Redesigning a minibinder for dual specificity protein phosphatase 23

The starting design is a minibinder of 65 residues, folded into three helices and set against dual specificity protein phosphatase 23. All structures and binding effects described here are computed, not measured.

Target sequence: MASAMPANFSWVVPDRLAGLAMPRLPAHYRFMYEQGIRHLVSLTERSPPYHDTCPGIQVHRVRIADFCPPAPEQIQHFLQIVEDANTKGEAVAVHCMLGYGRTGTMLACYLVKTQKITGVDAIHEIRRLRPGAI

Starting design: QKEIDEILNFVAKNVMYKIKKYNSKDLAKDYLRRLEILKEKSSESFKKYIERYQKEAKELLKKLQ

Structure prediction before any mutation:
Amino acid sequence: MASAMPANFSWVVPDRLAGLAMPRLPAHYRFMYEQGIRHLVSLTERSPPYHDTCPGIQVHRVRIADFCPPAPEQIQHFLQIVEDANTKGEAVAVHCMLGYGRTGTMLACYLVKTQKITGVDAIHEIRRLRPGAI
Amino acid sequence: QKEIDEILNFVAKNVMYKIKKYNSKDLAKDYLRRLEILKEKSSESFKKYIERYQKEAKELLKKLQ
Repeated sequence: MASAMPANFSWVVPDRLAGLAMPRLPAHYRFMYEQGIRHLVSLTERSPPYHDTCPGIQVHRVRIADFCPPAPEQIQHFLQIVEDANTKGEAVAVHCMLGYGRTGTMLACYLVKTQKITGVDAIHEIRRLRPGAI
Repeated sequence: QKEIDEILNFVAKNVMYKIKKYNSKDLAKDYLRRLEILKEKSSESFKKYIERYQKEAKELLKKLQ
């Protein structure tokens, strides 16, 4: 079975952290697995379809209501998931519905915390890497 | 934490823009409801930010047709 890149997929930190739109096909999970992704952080209220077709990817549910900012606790949880995974040599992907809003917000928070830059600079960098984000 | 606040404020402004663009009382009311739920799960310092977002959304709701 062929893999397929999910919509709006891109690396923010090569081989460590990527963003995407909601995966919709088993082939999307095969692609992520092939890329070294072992963790999918799902920000949507409902689970992404077909996640059970790839048990090698652990799905972490960090539900953020549409239009709402992440709570500080959700940001910390996301950062911990990424740190723990990367320590094991595993990559993380994070998604919302389209991969622009909630996904971009979490990715920007990651850059602030890990690169010690301003929120404005983090937004600009995420938008550079992921046109249309945030 | 200042840097995270910058990101969160930017996100809130984008939501307010969408409410205005679509002239949607329903979207504004839904946003207010979701903010109330988030506020109840939040630390006291974060509640202040949520209350500011709620105030801004209530003011906008009063202006919508």

The binder's first helix lays I4, I7, F10 and V11 along a largely nonpolar helical surface that includes the target's T105, A108, C109, V112 and I123. Its second helix follows the target loop from A65 to A71, and F46 on its third helix meets the target's A71 and P72. Each mutant is made from the running best, initially this design, and compared with it. Swaps always refer to binder residues.

Q: What happens with N14L/K18I/F46I?

A: The mutant ranks far lower and cannot be placed reliably on the target. Binder N14 had hydrogen-bonded to the backbone of target I134, which a leucine side chain cannot do. K18 had grazed the target's F67, and F46 had covered its A71 and P72. Any of the three swaps could be responsible.

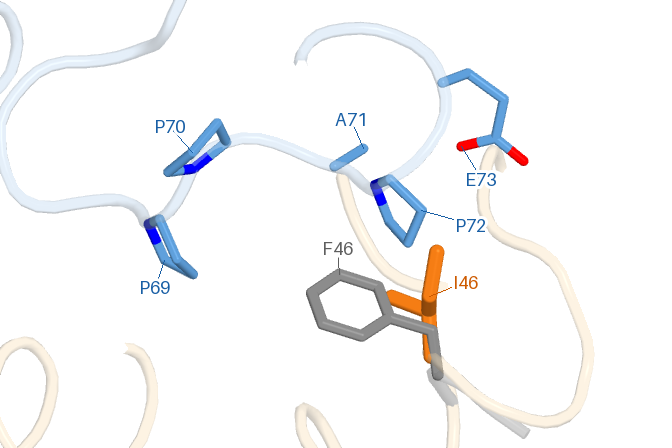
F46I, overlaid on the earlier pose near target P69 to E73, with the old side chain gray, the new one orange and target residues blue. Only one of the repeated predictions is pictured each time, with dashes for its possible hydrogen bonds; the discussion ignores those that don't recur across predictions.

Q: How does I7F/L38F fare?

A: It ranks far lower, with no dependable binding pose. Binder I7 had nestled among the target's A108, C109, V112, G119 and I123, while L38 lay against its P69 and A71. Both swaps keep the nonpolar character but add a rigid ring, so crowding is a plausible cause.

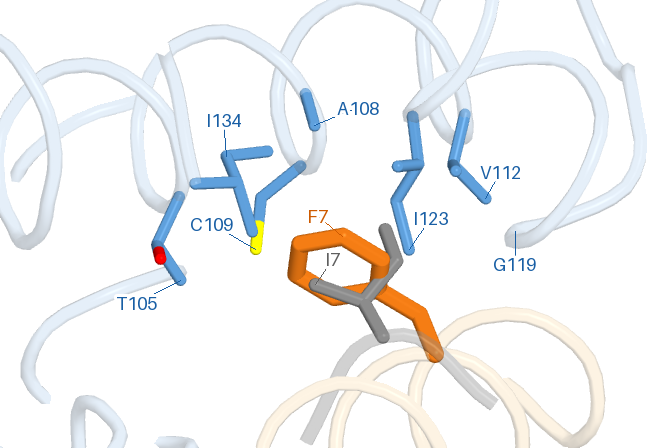
I7F among target A108, C109, V112, G119 and I123.

Q: What does E3Q/F46L do?

A: It ranks about level, and the starting design stays. Binder Q3 touches the target's V112 and T118 as the glutamate did, suggesting that the charge is dispensable. L46 loses the ring's contacts, while binder K41 gains a salt bridge to target E73, which may compensate.

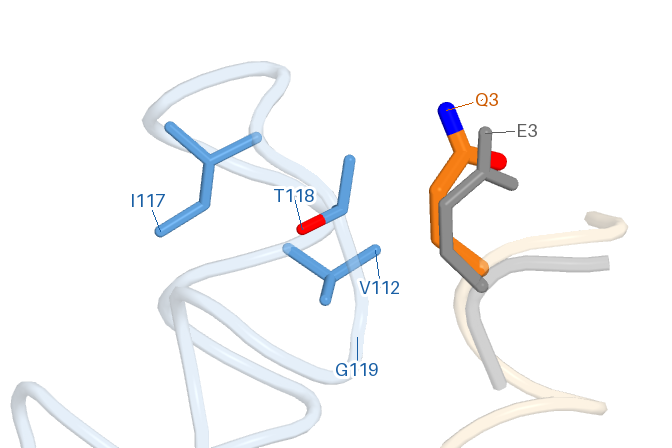
E3Q beside target V112 and T118.

Q: Where does L8D/V15L/F46Y land?

A: It ranks far lower, and its placement is uncertain. L8D puts a charge where leucine met the target's P70, probably an unfavorable trade against a nonpolar ring. But V15L also enlarges a side chain next to target F67, and F46Y adds a hydroxyl near P72, so the blame cannot be assigned.

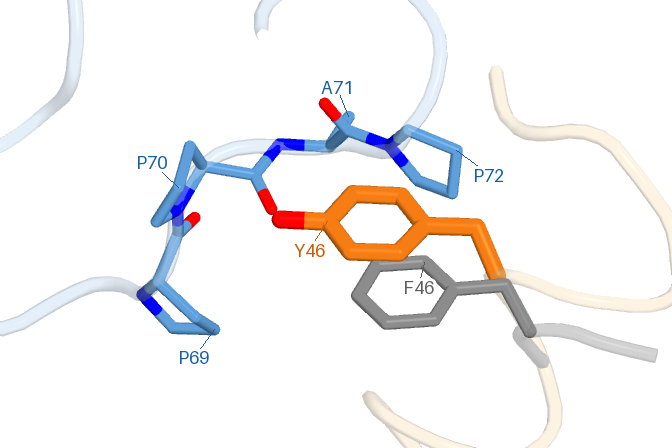
F46Y, overlaid on the earlier pose beside target P69 to P72.

Q: What comes of I7G/S43N?

A: This pair ranks far lower and yields no trustworthy pose. Glycine removes the side chain that filled the hollow by the target's A108 and I123, and it tends to loosen helices. Binder S43, in a loop, had only brushed target E73, making I7G the likelier cause.

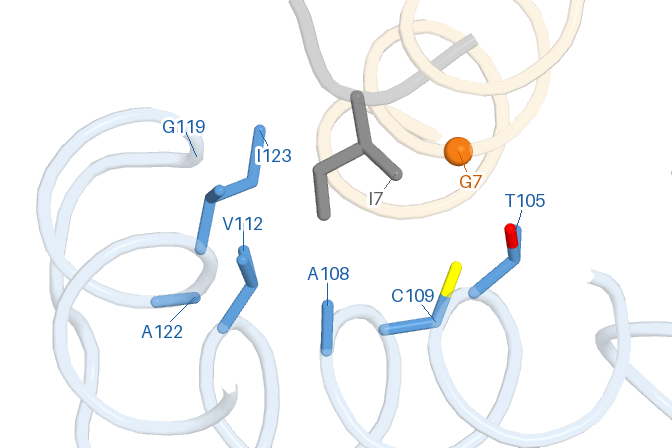
I7G facing target A108, C109, V112 and I123.

Q: How does E3Q/I4V/F46K compare?

A: It ranks lower, and the model is unsure where it sits. I4V shortens a side chain that rested on the target's C109, V112 and K113, and F46K brings a charge to its A71 and P72. Since E3Q has already appeared in a level mutant, suspicion falls on these two.

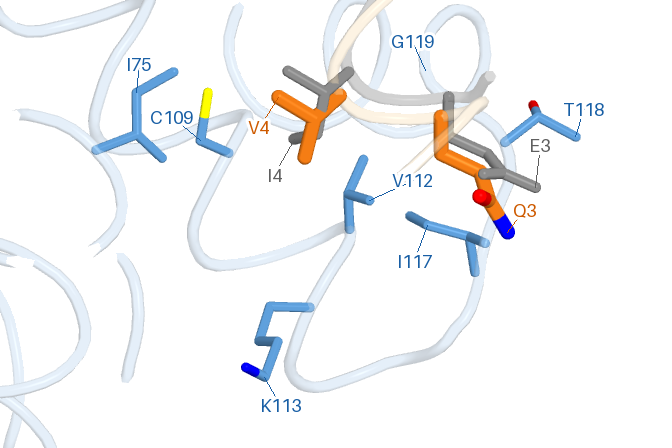
E3Q and I4V near target C109, V112, K113 and T118.

Q: What is the effect of I4L/I7F?

A: The mutant ranks far lower, without a reliable pose. Both of the binder's original isoleucines had leaned on the target's C109 and V112. Reshaping them together may spoil a close fit, and this is a second steep fall involving I7F, though with a different partner swap.

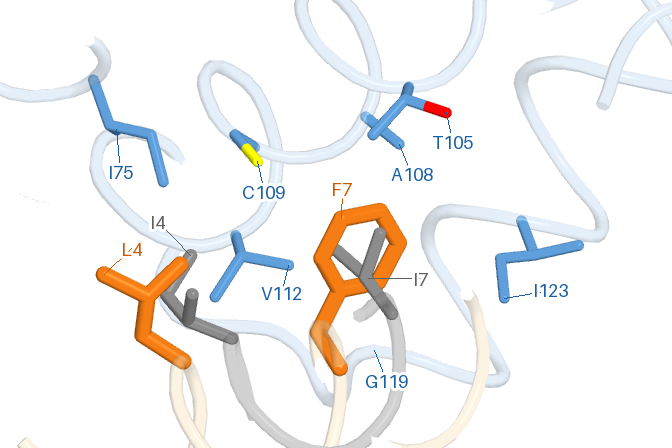
I4L and I7F against target A108, C109, V112 and I123.

Q: What follows from L35W/F46V?

A: It ranks lower. Binder W35 only skims the target's F67, much as leucine skimmed C68 and P69, and V46 has no lasting hold on the target. Binder R34 also loses its salt bridge to target E45, and L27 leaves F67. The added bulk seems to buy little new contact.

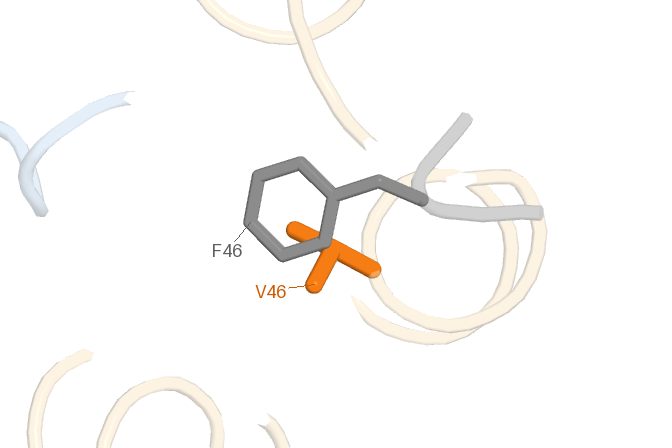
F46V, with the old binder overlaid on the new pose and no target residue close enough to draw.

Q: How does V15T/R34Q turn out?

A: It ranks higher and becomes the running best. Threonine is about the size of valine, so binder T15 still touches the target's F67, but its hydroxyl can bond to that residue's backbone, and a hydrogen bond appears there. Binder Q34 keeps contact with target A65 while giving up the salt bridge to E45. The new bond may explain the gain, though neither swap is tested alone.

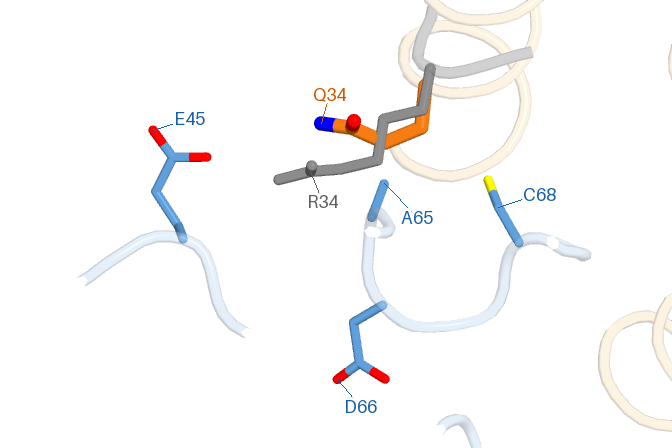
R34Q near target E45, A65, D66 and C68.

Q: What does E3Q/F46I bring?

A: It ranks lower. Binder Q3 holds the old contacts with the target's V112 and T118, but I46 drifts out of touch with the target. Elsewhere, binder N14 loses its bond to target I134, while Q34 gains bonds to P69 and Q74. These mixed changes do not clearly explain the drop.

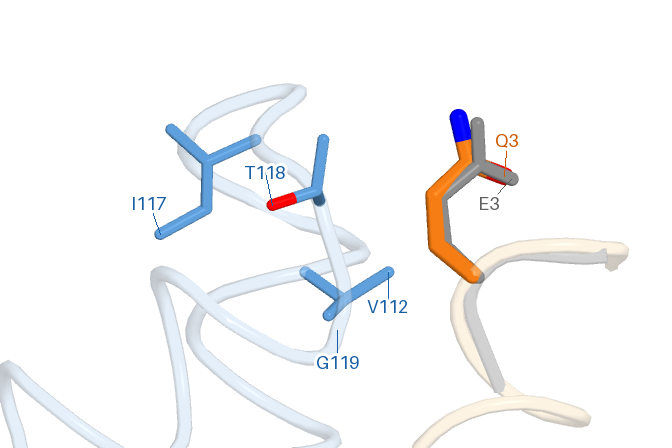
E3Q next to target V112, T118 and G119.

Q: What happens with E3G/Y31F/L38I?

A: The mutant ranks far higher, and all three swaps carry forward. Binder I38 settles against the target's P69, P70, A71 and P72, where leucine had been making only light contact. F31, lacking tyrosine's hydroxyl, reaches target P69 as well as C68, while G3 retains just a faint touch around V112. Binder Q34 now hydrogen-bonds to target Q74 and the P69 backbone, although N14 loses its bond to I134. A closer nonpolar fit to the proline-rich loop is a likely reason, but the credit belongs to the set.

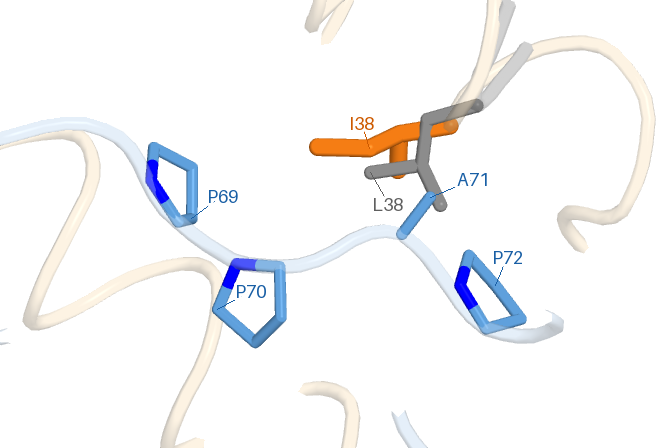
L38I beside target P69 to P72, with the old binder overlaid on the new pose.

Q: How does G3S/I4M/I7F do?

A: It ranks lower. Binder S3 meets the target's T118, M4 trades K113 for I75, and F7 extends to T105 and I134. However, binder E6 loses its backbone hydrogen bond to target G119, and F10 parts from R127. The larger side chains may be nudging the first helix out of position even as they reach more of the target.

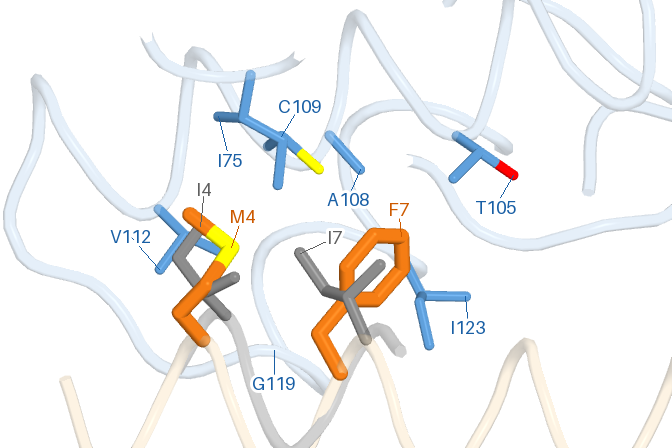
I4M and I7F among target I75, T105, C109, V112 and I123.

Q: What is the result of Q1S/N14K/I37L?

A: It ranks higher and takes over as the running best. Binder N14 had lost its hold on the target, whereas K14 lies against target I134 and hydrogen-bonds to its backbone. Lysine's long chain and terminal amine suit both jobs, despite the like charge of target R127 nearby. Binder S1 and L37 make only glancing contacts, so N14K is the most plausible contributor, though it is not isolated.

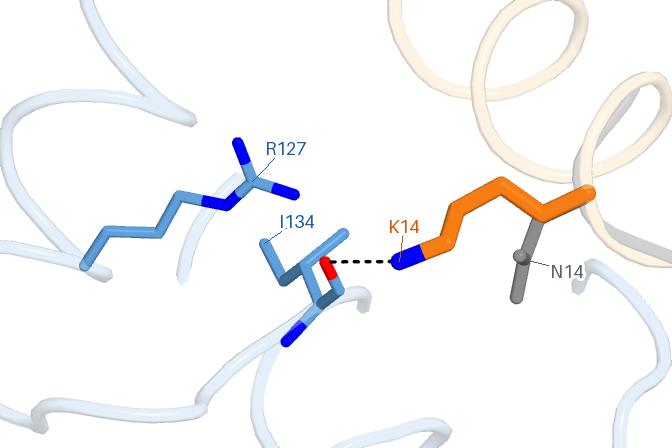
N14K beside target R127 and I134.

Q: What does D5E/K18R/E59A change?

A: The ranking is about the same, so the swaps are not kept. Binder R18 rests on the target's F67 as lysine did, and either long side chain can lie along an aromatic ring. Binder positions 5 and 59 make no regular target contact before or after.

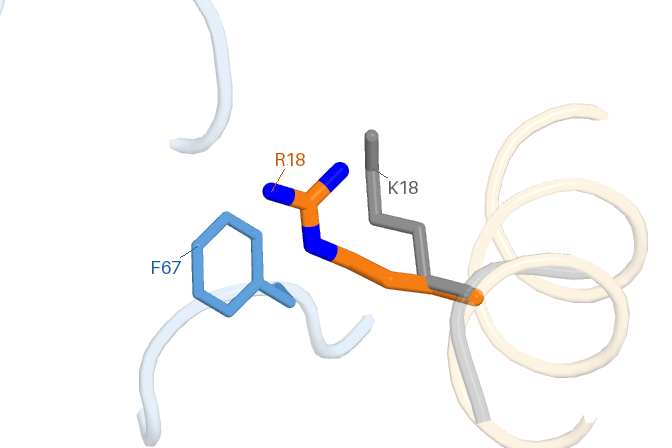
K18R against target F67.

Q: How does K18R/D26R fare?

A: It ranks about level, leaving the running best in place. Binder R18 again preserves the contact with target F67. D26R turns a residue that was clear of the target into a positive one near its E45, but the two hardly meet and no salt bridge appears.

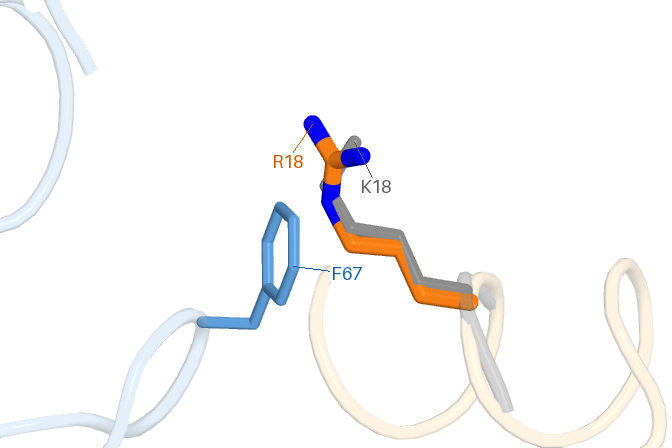
K18R next to target F67.

Q: Where does I7Q/Q34W come out?

A: It ranks far lower, and no pose can be trusted. I7Q puts a polar amide into the nonpolar hollow by the target's A108 and I123. Q34W replaces the amide that bonded to target Q74 and the P69 backbone with a bulky ring. Either could be enough.

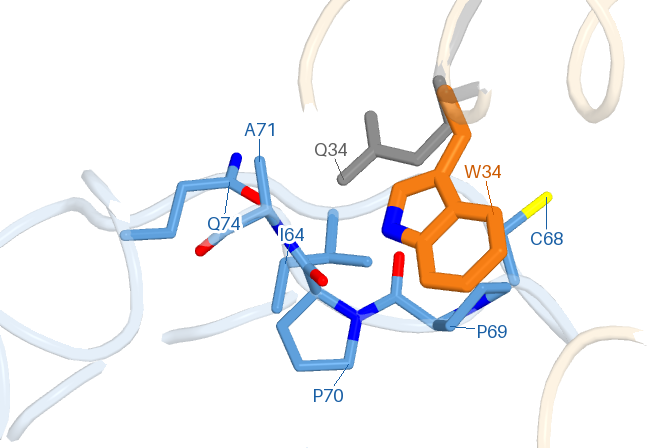
Q34W, overlaid on the earlier pose near target C68, P69 and Q74.

Q: What comes of I7V/N23P?

A: The ranking holds roughly steady, and neither swap is adopted. Binder V7 meets the target's A108, C109, G119 and I123 just as isoleucine did, suggesting that a slightly smaller branched side chain suffices. The proline at binder position 23 sits in a loop, away from the interface.

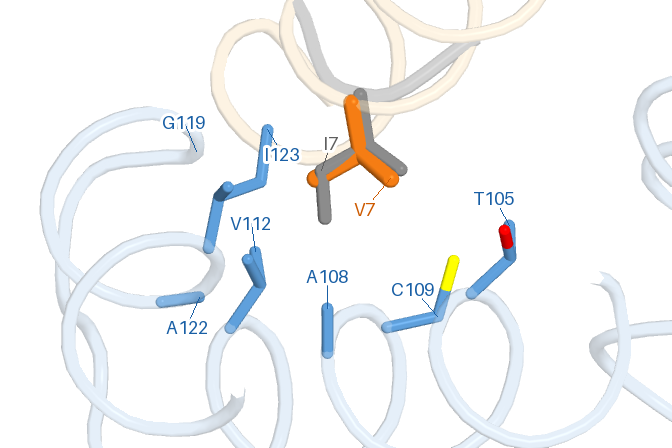
I7V among target A108, C109, G119 and I123.

Q: What is the effect of V11Y/K18E/F31T?

A: The mutant ranks lower. Binder Y11 keeps valine's contacts with the target's P69 and T105 and adds a bond to the C68 backbone. But E18 loosens from target F67, and the small, polar T31 gives up the ring's close fit against C68 and P69. Binder T15 and Q34 also lose their backbone bonds to this loop, and together the losses probably outweigh the addition.

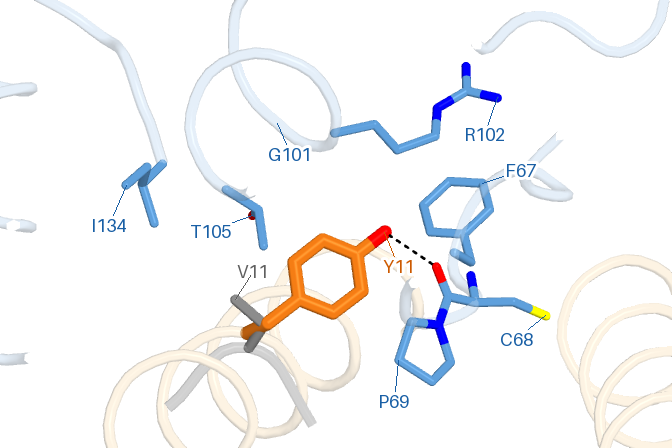
V11Y near target F67, C68, P69 and T105.

Q: How does I7V/K18R/K39R compare?

A: It ranks about even and is not carried forward. Binder V7 again occupies the hollow by the target's A108 and I123, and R18 stays on F67. Binder position 39 remains clear of the target, so these conservative swaps leave the interface much as it was.

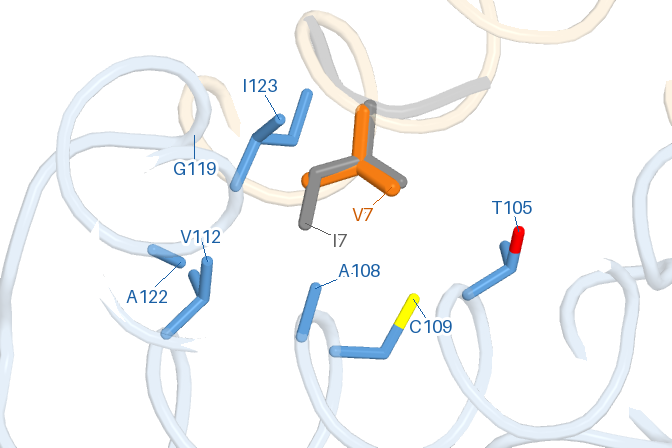
I7V facing target A108, C109, G119 and I123.

The best design overall carries Q1S/E3G/N14K/V15T/Y31F/R34Q/I37L/L38I. It ranks far higher than the start, and its interface is predicted with confidence.

Final design: SKGIDEILNFVAKKTMYKIKKYNSKDLAKDFLRQLELIKEKSSESFKKYIERYQKEAKELLKKLQ

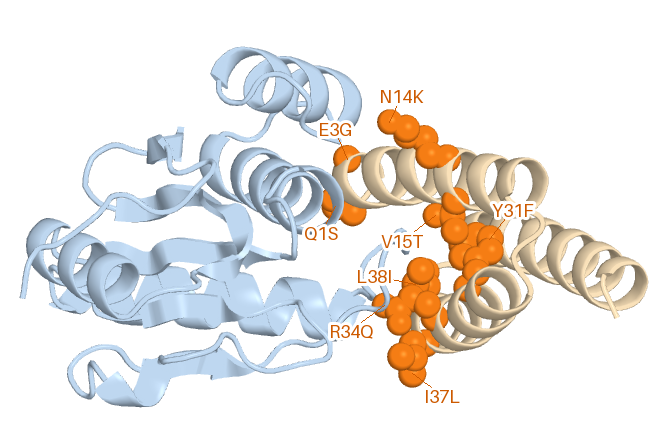
The whole final complex, with the target pale blue, the binder pale orange and side chains that differ from the start as orange spheres.

Against the target's helical surface, the predictions favor nonpolar side chains at binder positions 4, 7, 8, 10 and 11. Position 7 appears to need a compact, branched one, isoleucine or valine, in the hollow by the target's A108, C109, G119 and I123. Every mutant with glycine, glutamine or phenylalanine there ranks lower or far lower, though always alongside other swaps.

Along the target's loop, the predictions favor binder F31 against C68 and P69, I38 against P69, A71 and P72, and lysine or arginine at position 18 beside F67. Polar groups seem most useful where they meet a specific partner: binder E6, K14 and T15 with the backbones of target G119, I134 and F67, Q34 with the P69 backbone and Q74, and K41 with E73.

The computed results argue against crowding or emptying the hollow, placing charges on the target's prolines, and sacrificing the loop's hydrogen bonds for bulk. Binder F46 is best left alone too: although it is not among the final design's main contacts, only a mutant with leucine there keeps its rank.